Reshaping a nanobody interface on a RelE/ParE family toxin

The target is a RelE/ParE family toxin from a type II toxin-antitoxin system of Micrococcales. The site combines its N-terminal loop, S3 to E7, with two helical stretches, one carrying L15, F16 and E23, the other H31, F34, R38 and I41.

Target sequence: MTSEHAEHPEAGAELFAAAERLEEAQPGLGHALFAAVREAISAIERYPDAWPPLTGWEREPVVRAKGTTRFPFRVIYVVNEGVPVILAYAHERQRPGYWRRRYDGILGR

The binder is a 124-residue nanobody, numbered sequentially along the chain and not by an antibody scheme.

Starting sequence: QVQLVESGGSLVQPGGSLRLSCAASGRFLIEYAFGWFRQAPGKEREFVAAIDWSDGSTNYADSAKGRFTLSRDNTKNTVYLQMNSLKPDDTAVYYCAAKLLAGRIRSSRGYSYWGQGTQVTVSS

The predicted pose of the binder on its target:
């Protein structure tokens, strides 16, 4: 099974910032967040259509979310041309849909 | 944030050698793979080589195998690309990039941090 993914640059920056805050709170927690995210990404790559569509999102292609273990983050992604593209590593307290411009940017809109 | 600065690009004669450097700054470097990509005028950006920071394992494009060698210096947080037996076809802007160590490392789409690039020109 061949797999790959892409990532919006702002999503990468979000993950890094979240990991920094966690590491400052307790050494090792930032690295643990990276591990949880790698597990979620692996699941998305293996089964890109298996994770729940976001409620209320009416556009095609469908936006999906895969939760991370241990941490209150979800990997928000869209499958574009057969490849999952990560739009956000969204903390549960973030406003729904704050990543909307990233979706439009990836689709050329 | 991870910041990347390339250096070492130059004009060299065919058959010559050049070493590119990518100085990385930021936290969590062990969580990332670091790759070199290149782009010649009018062509798509292409994968050259990548290194897993944590264990030093490397991956090379076919065009680089046997001629290019990646290495790292953990004390300087720097990745080196040693390029030998250079050919005119190697002429390009070379970019250093970093991605979370997950999935494929050959696709530029997964890389979140990019340097500004350094020009390599191979001409007689």
């Amino acid at each position: 099974m061949t797999s790959e993914h892409a990532e919006h640059p702002e999503a990468g920056a979000e993950l890094f910032a979240a990991a920094e805050r966690l590491e400052e709170a307790q050494p090792g927690l930032g690295h643990a967040l990276f591990a949880a995210v790698r597990e979620a990404i692996s699941a998305i790559e293996r089964y890109p259509d298996a994770w729940p569509p976001l409620t209320g999102w009416e556009r095609e292609p469908v936006v999906r979310a895969k939760g991370t273990t241990r941490f209150p983050f979800r990997v928000i992604y869209v499958v574009n041309e057969g490849v999952p593209v990560i739009l956000a590593y969204a903390h549960e307290r973030q406003r729904p849909g704050y990543w909307r411009r990233r979706y439009d940017g990836i689709l050329g809109r | 944030q991870v910041q990347l600065v390339e250096s070492g690009g130059s004009l060299v004669q065919p058959g010559g050698s050049l070493r590119l450097s990518c100085a990385a700054s930021g936290r969590f470097l062990i969580e990332y793979a670091f790759g070199w990509f290149r782009q010649a005028p009018g062509k798509e950006r292409e994968f050259v080589a990548a290194i897993d920071w944590s264990d030093g394992s490397t991956n090379y494009a076919d065009s680089a195998k046997g001629r290019f060698t990646l290495s790292r210096d953990n004390t300087k947080n720097t990745v080196y690309l040693q390029m030998n037996s250079l050919k005119p076809d190697d002429t390009a802007v070379y970019y250093c990039a970093a991605k979370l160590l997950a999935g494929r490392i050959r696709s530029s789409r997964g890389y979140s941090y990019w340097g500004q690039g350094t020009q390599v020109t191979v001409s007689s």

Every structure and binding outcome here is computed, not measured. At the outset, CDR1 lays F28 across both target helices, with Y32 against the target's F34 and E31 salt-bridged to its R38. CDR3 sets L100 and A102 on the second helix and reaches the N-terminal loop through R104, R109 and S112. Each step makes substitutions in the template, meaning the best design so far, and is judged against it.

Following A102V in CDR3, the complex shows improved predicted binding. Alanine reaches only the target's I41, whereas valine also lies against R38 and S42. Elsewhere, the binder's F28 picks up target G30, and its L100 picks up L15. The branched side chain probably fills space along the helix that a methyl group leaves empty. This variant becomes the template.

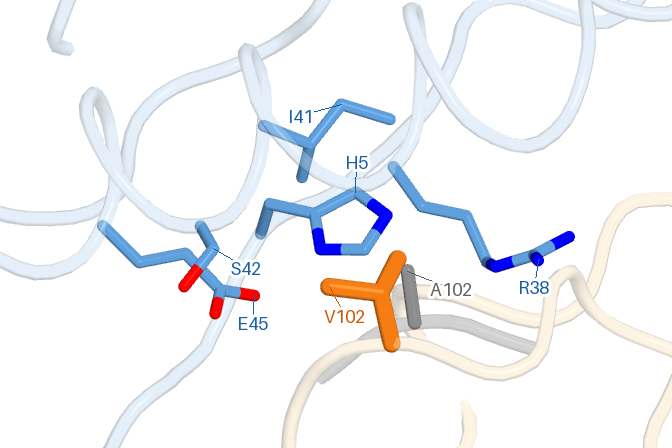
A102V near the target's R38, I41 and S42, with the old side chain gray, the new one orange and target residues blue. The close-ups each come from a single predicted structure, whose polar contacts are dashed; the text follows the consensus of the predictions, so the two can differ.

With G103S/R104M in place, predicted binding is far weaker than for the template. In CDR3, serine gains a hydrogen bond to the target's E45, which glycine only grazes. Methionine rests on target E4 but gives up arginine's contact with T2 and its backbone hydrogen bond to S3. Losing glycine's flexibility or a positive charge near an acidic loop could each be costly.

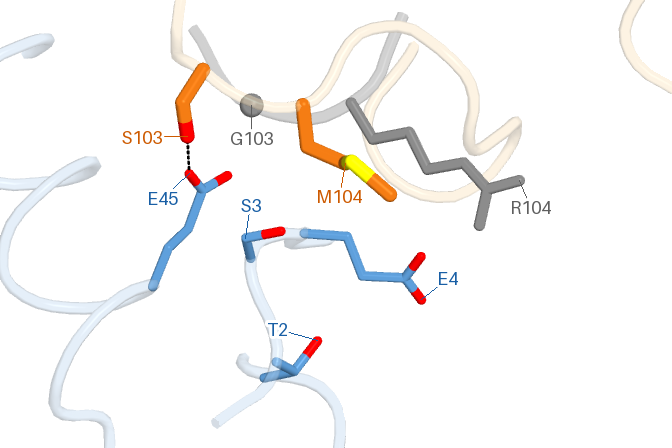
G103S/R104M with the target's T2, S3, E4 and E45.

E31Y/V102T on the target: probably a large impairment. In CDR1, tyrosine preserves the contacts with target H31 and F34 but cannot form the salt bridge to R38. Threonine keeps target I41, adds H5 and hydrogen-bonds to E45, while letting go of R38 and S42. Both positions thus release R38, a plausible cause, though their shares cannot be separated.

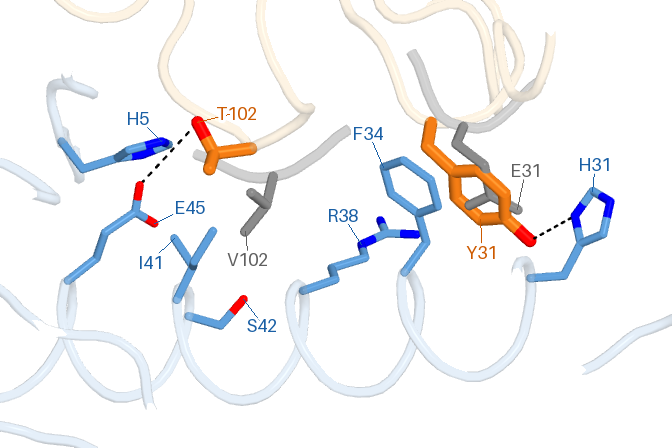
E31Y/V102T with the target's H31, F34, R38, I41 and E45.

What L100Y/V102S does to predicted binding is reduce it sharply. Tyrosine retains leucine's contacts with target L15 and F34 and adds a hydrogen bond to E7. Serine, however, holds no stable contact where valine had the helix, and the binder's V2, S107 and R109 lose contacts too. The new hydrogen bond seems poor compensation for so much packing.

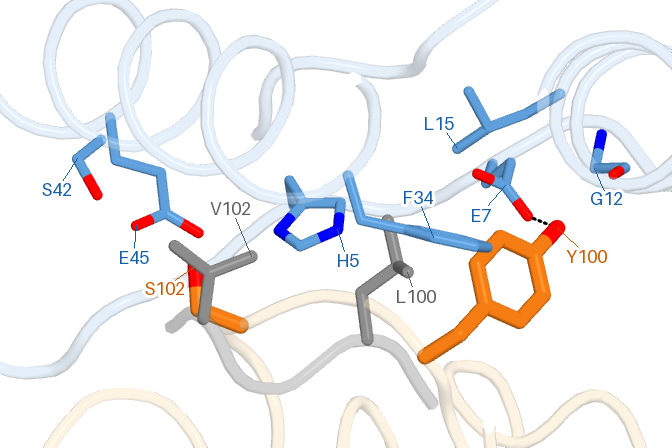
L100Y/V102S with the target's E7, L15, F34 and S42.

The takeaway for R109P is that predicted binding holds steady. In the template, this CDR3 arginine forms a salt bridge with target E4 and touches A6 and V83. Proline keeps A6 and makes a backbone hydrogen bond to E7. The salt bridge looks dispensable, perhaps because main-chain pairing serves equally well here. The template stays as it is.

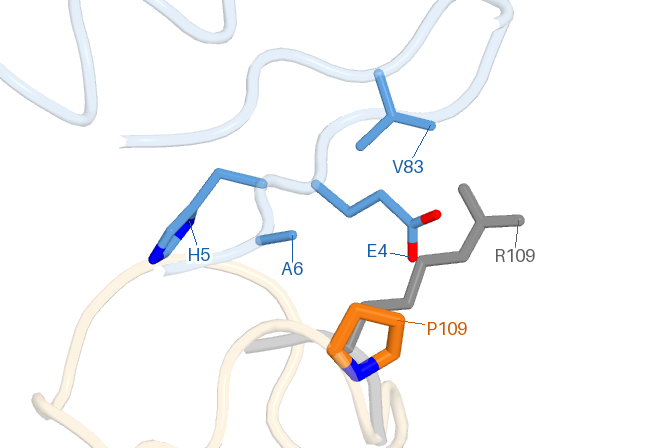
R109P with the target's E4, A6 and V83.

Following V102S/R104V, the complex shows greatly impaired predicted binding. Serine merely brushes the target's H5 and R38, leaving I41 and S42 behind. Valine at 104 preserves the backbone bond to target S3 but loses T2. Both variants containing V102S have fared badly, which suggests that nonpolar bulk matters there, although each has a second substitution.

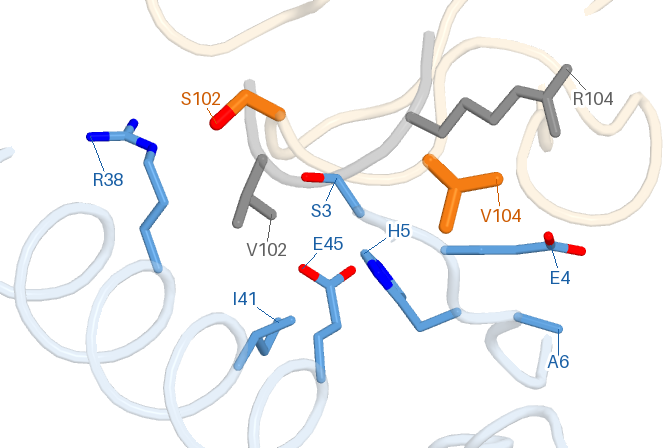
V102S/R104V with the target's S3, H5, R38 and I41.

With Y32V in place, predicted binding is weaker than for the template. The CDR1 tyrosine lies against the target's F34, while valine touches F16 instead. The binder's Y113 also gains F16, and its V102 loses S42. This single substitution suggests that an aromatic ring covers F34 in a way a short branched side chain cannot.

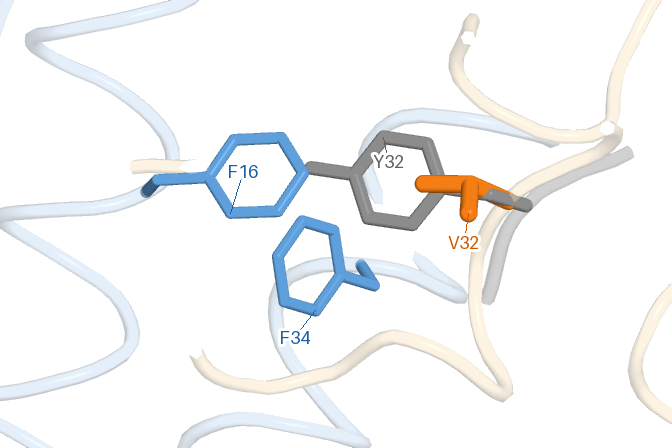
Y32V with the target's F16 and F34.

S112N on the target: probably a wash. Asparagine hydrogen-bonds to target E7 just as the CDR3 serine does, so either neutral donor appears adequate. The binder's V2, S107 and R109 shed peripheral contacts without evident cost. Serine stays in the template.

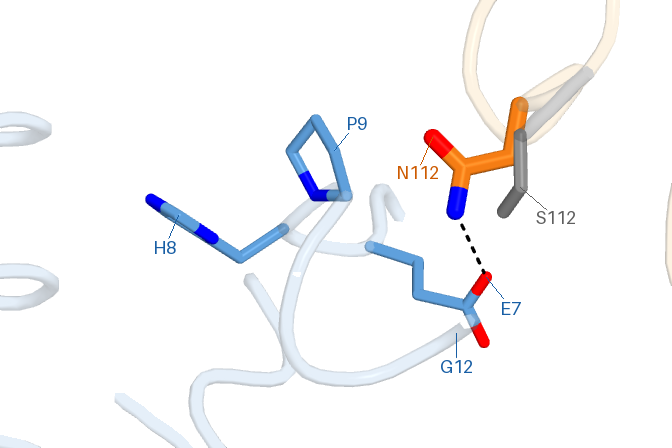
S112N with the target's E7, H8, P9 and G12.

What E31S/V102W does to predicted binding is reduce it greatly. Tryptophan spreads over target L15, F34, V37, R38 and I41 and hydrogen-bonds to H5. But serine at 31 keeps only F34, losing the bonds to target H31 and R38, and the binder's Y32 and L100 come off F34 and L15, respectively. The indole may be displacing useful neighbors, though the missing glutamate could matter as much.

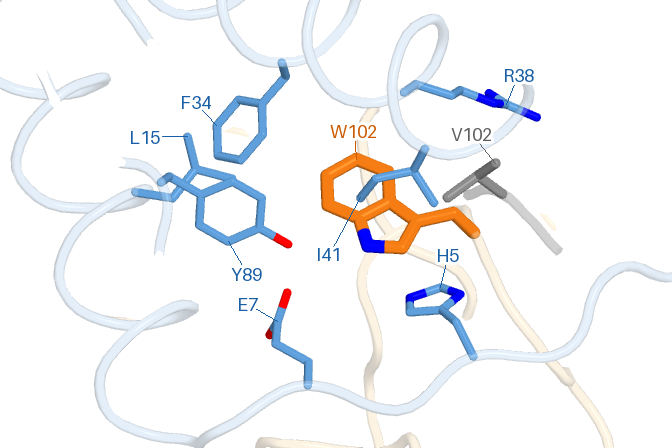
V102W with the target's H5, L15, F34, R38 and I41.

The takeaway for L101V/G103Y is that predicted binding deteriorates badly. Leucine 101 in CDR3 only skims target R38, whereas valine settles on R38 and I41, and the binder's V102 loses both. Tyrosine at 103 hardly reaches target S42. The loop seems to have shifted, trading contacts between neighbors, possibly because it no longer has its glycine.

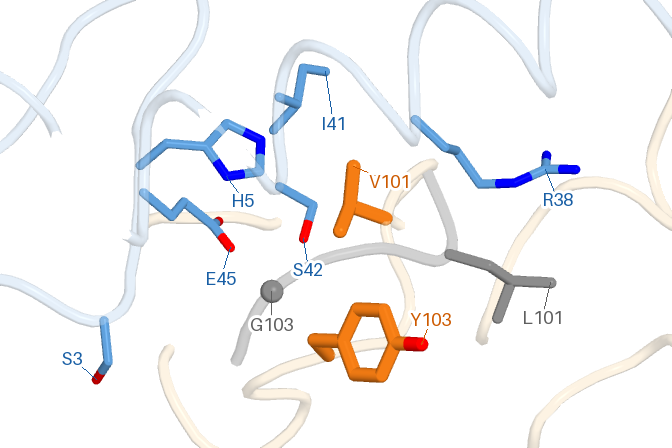
L101V/G103Y with the target's R38, I41 and S42.

Following L101W/Y113S, the complex shows severely impaired predicted binding. Tryptophan reaches target H5, R38 and I41, while serine at 113, at the end of CDR3, drops tyrosine's hydrogen bond to the backbone of target G12. As in the other tryptophan variant, the binder's V2, Y32 and L100 lose their hold on F16, F34 and L15. A large ring may be prying the rest of the binder away.

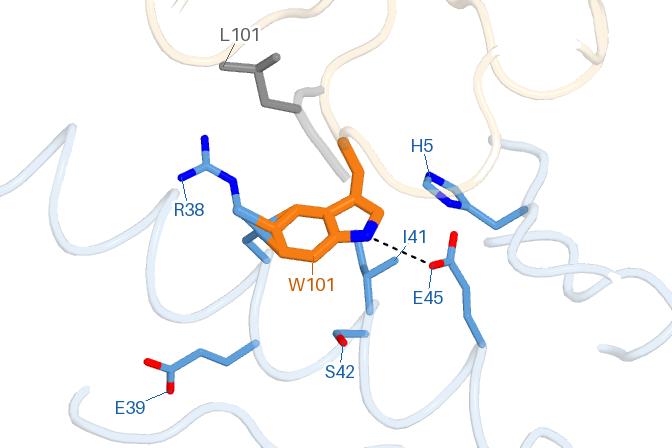
L101W with the target's H5, R38 and I41.

With K99R/L101T in place, predicted binding is stronger than for the template. These CDR3 positions remain marginal before and after, 99 grazing target H5 and 101 grazing R38, and the binder's V102 even loses S42. The contacts do not explain the gain, and neither substitution can be credited alone. Both enter the template.

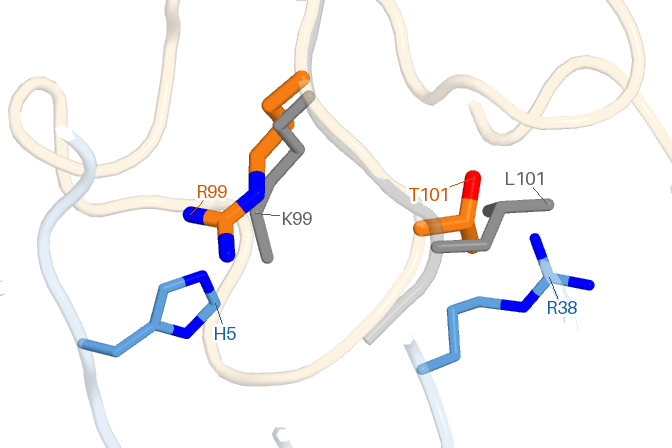
K99R/L101T with the target's H5 and R38.

S112D on the target: probable impairment. Aspartate hydrogen-bonds to the backbone of target E7 but brings a negative charge close to that glutamate. Amid other small shifts, the binder's R27 and F28 lose E23, and its L100 loses L15. Since the similarly sized, neutral asparagine was tolerated, repulsion is the likeliest explanation.

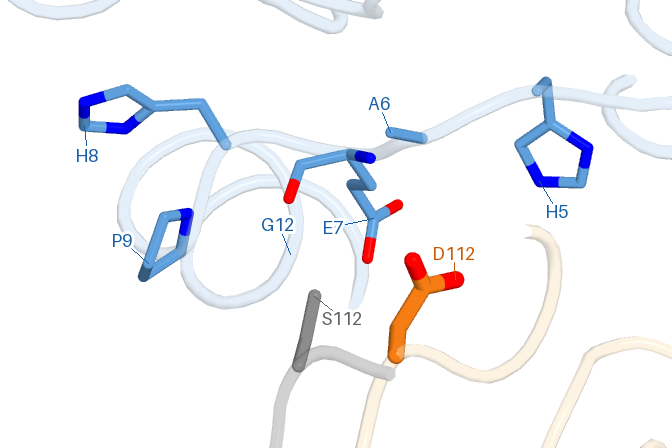
S112D with the target's E7 and neighboring H5, A6 and H8.

What V102I does to predicted binding is essentially nothing. Isoleucine sits on target R38 and I41, as valine does in the current template. The extra carbon apparently fits but finds nothing new to cover, and valine is retained.

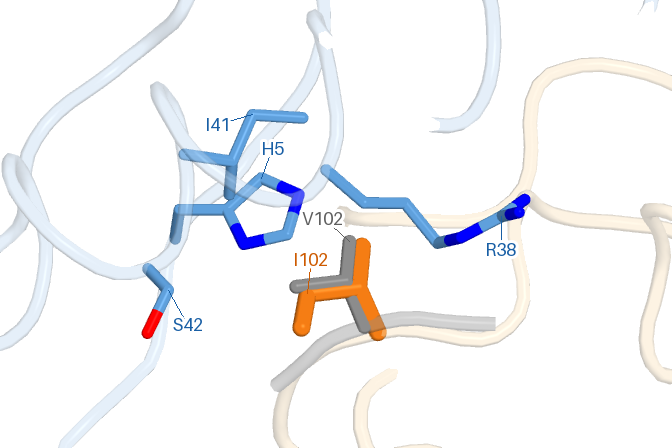
V102I with the target's R38, I41 and S42.

The takeaway for I30Q/R109P is that predicted binding holds steady. In CDR1, glutamine turns a glancing contact with target H31 into packing and a hydrogen bond, while the binder's F28 loses target G30. Proline reproduces what arginine does in this template, touching target A6 and pairing with the E7 backbone. The added hydrogen bond brings no evident net benefit, and neither substitution is kept.

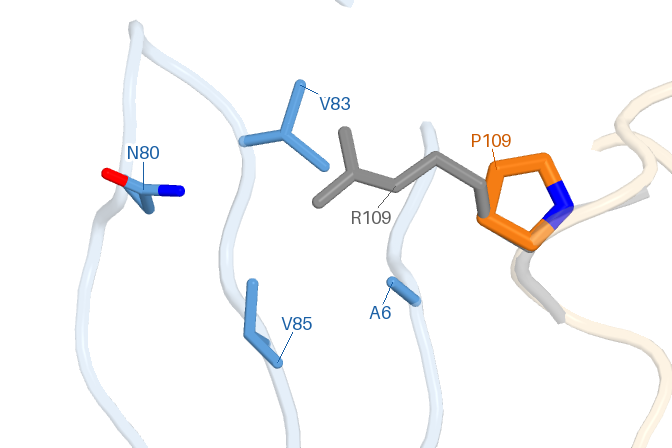
R109P with the target's A6, N80, V83 and V85.

Following Y32D/Y113F, the complex shows drastically impaired predicted binding, and the binder cannot be placed with confidence. New contacts therefore cannot be read. Aspartate replaces the ring that lay on target F34 with a charge, and phenylalanine lacks the hydroxyl available to bond with target G12. The earlier Y32V result makes position 32 the stronger suspect, without proving it.

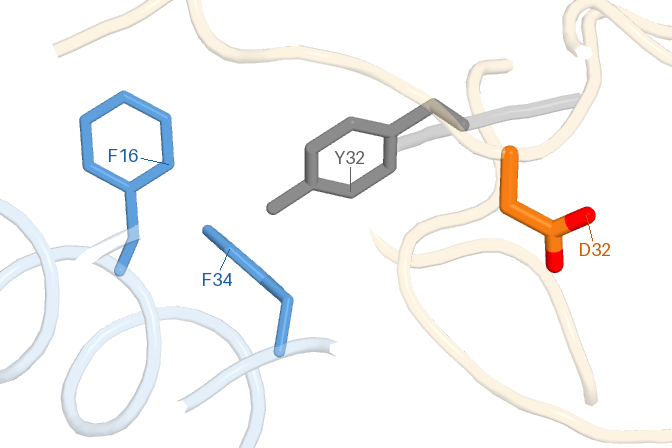
Y32D near the target's F16 and F34, with the variant laid onto the earlier design's pose.

With R109P/Y113I in place, predicted binding is stronger than for the template. Proline again keeps target A6 and the backbone bond to E7. Isoleucine gives up the hydrogen bond to target G12 and has no persistent contact of its own, but the binder's V102 regains S42 and its S112 now packs against E7. Proline brought no gain in earlier steps, which hints at an indirect effect of isoleucine, but Y113I is never tested alone. Both are carried forward.

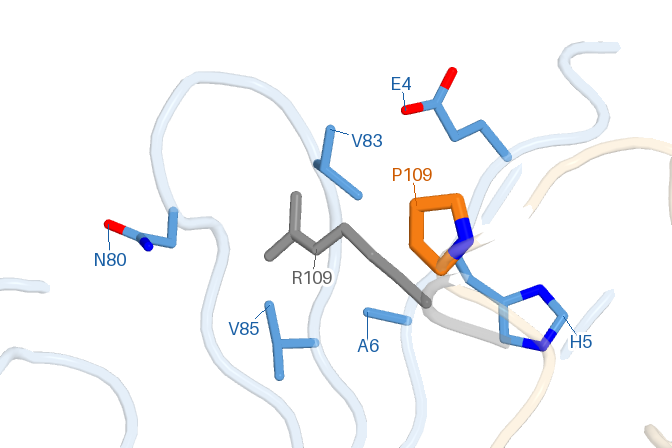
R109P with the target's E4, H5, A6 and V83.

That variant is the best of the run. It carries K99R/L101T/A102V/R109P/Y113I, has a confidently modeled interface, and is predicted to bind far better than the starting nanobody.

Final sequence: QVQLVESGGSLVQPGGSLRLSCAASGRFLIEYAFGWFRQAPGKEREFVAAIDWSDGSTNYADSAKGRFTLSRDNTKNTVYLQMNSLKPDDTAVYYCAARLTVGRIRSSPGYSIWGQGTQVTVSS

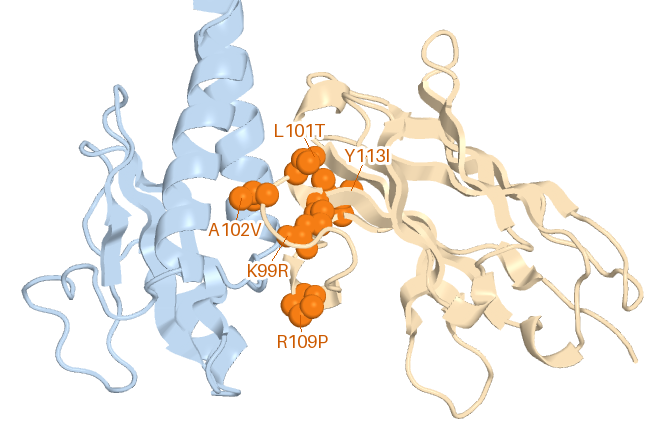
The whole final complex, with the target pale blue, the binder pale orange and side chains that differ from the start as orange spheres.

On the target's helices, the predictions favor well-fitted nonpolar packing. The binder's F28, never varied, spans the surface from F16 to F34, and its L100 covers L15 and F34. Position 32 does best with its aromatic ring on F34, and position 102 with a medium, branched hydrophobe, valine or isoleucine, on R38 and I41. Glutamate at 31 supplies bonds to target H31 and R38 and is worth keeping, although its replacements all came in pairs.

Along the target's N-terminal loop, the predictions favor main-chain hydrogen bonds, from binder R104 to S3, G110 to H5 and position 109 to E7, with either arginine or proline at 109. Position 112 suits a small neutral donor for E7. Arginine at 99, threonine at 101 and isoleucine at 113 belong to favored pairs but make little direct contact. The clearest things to avoid are an acid at 112 and loss of the ring at 32. Less certainly, because they were only seen in combination, the predictions also disfavor tryptophan at 101 or 102, small polar residues at 102, and replacing G103 or R104.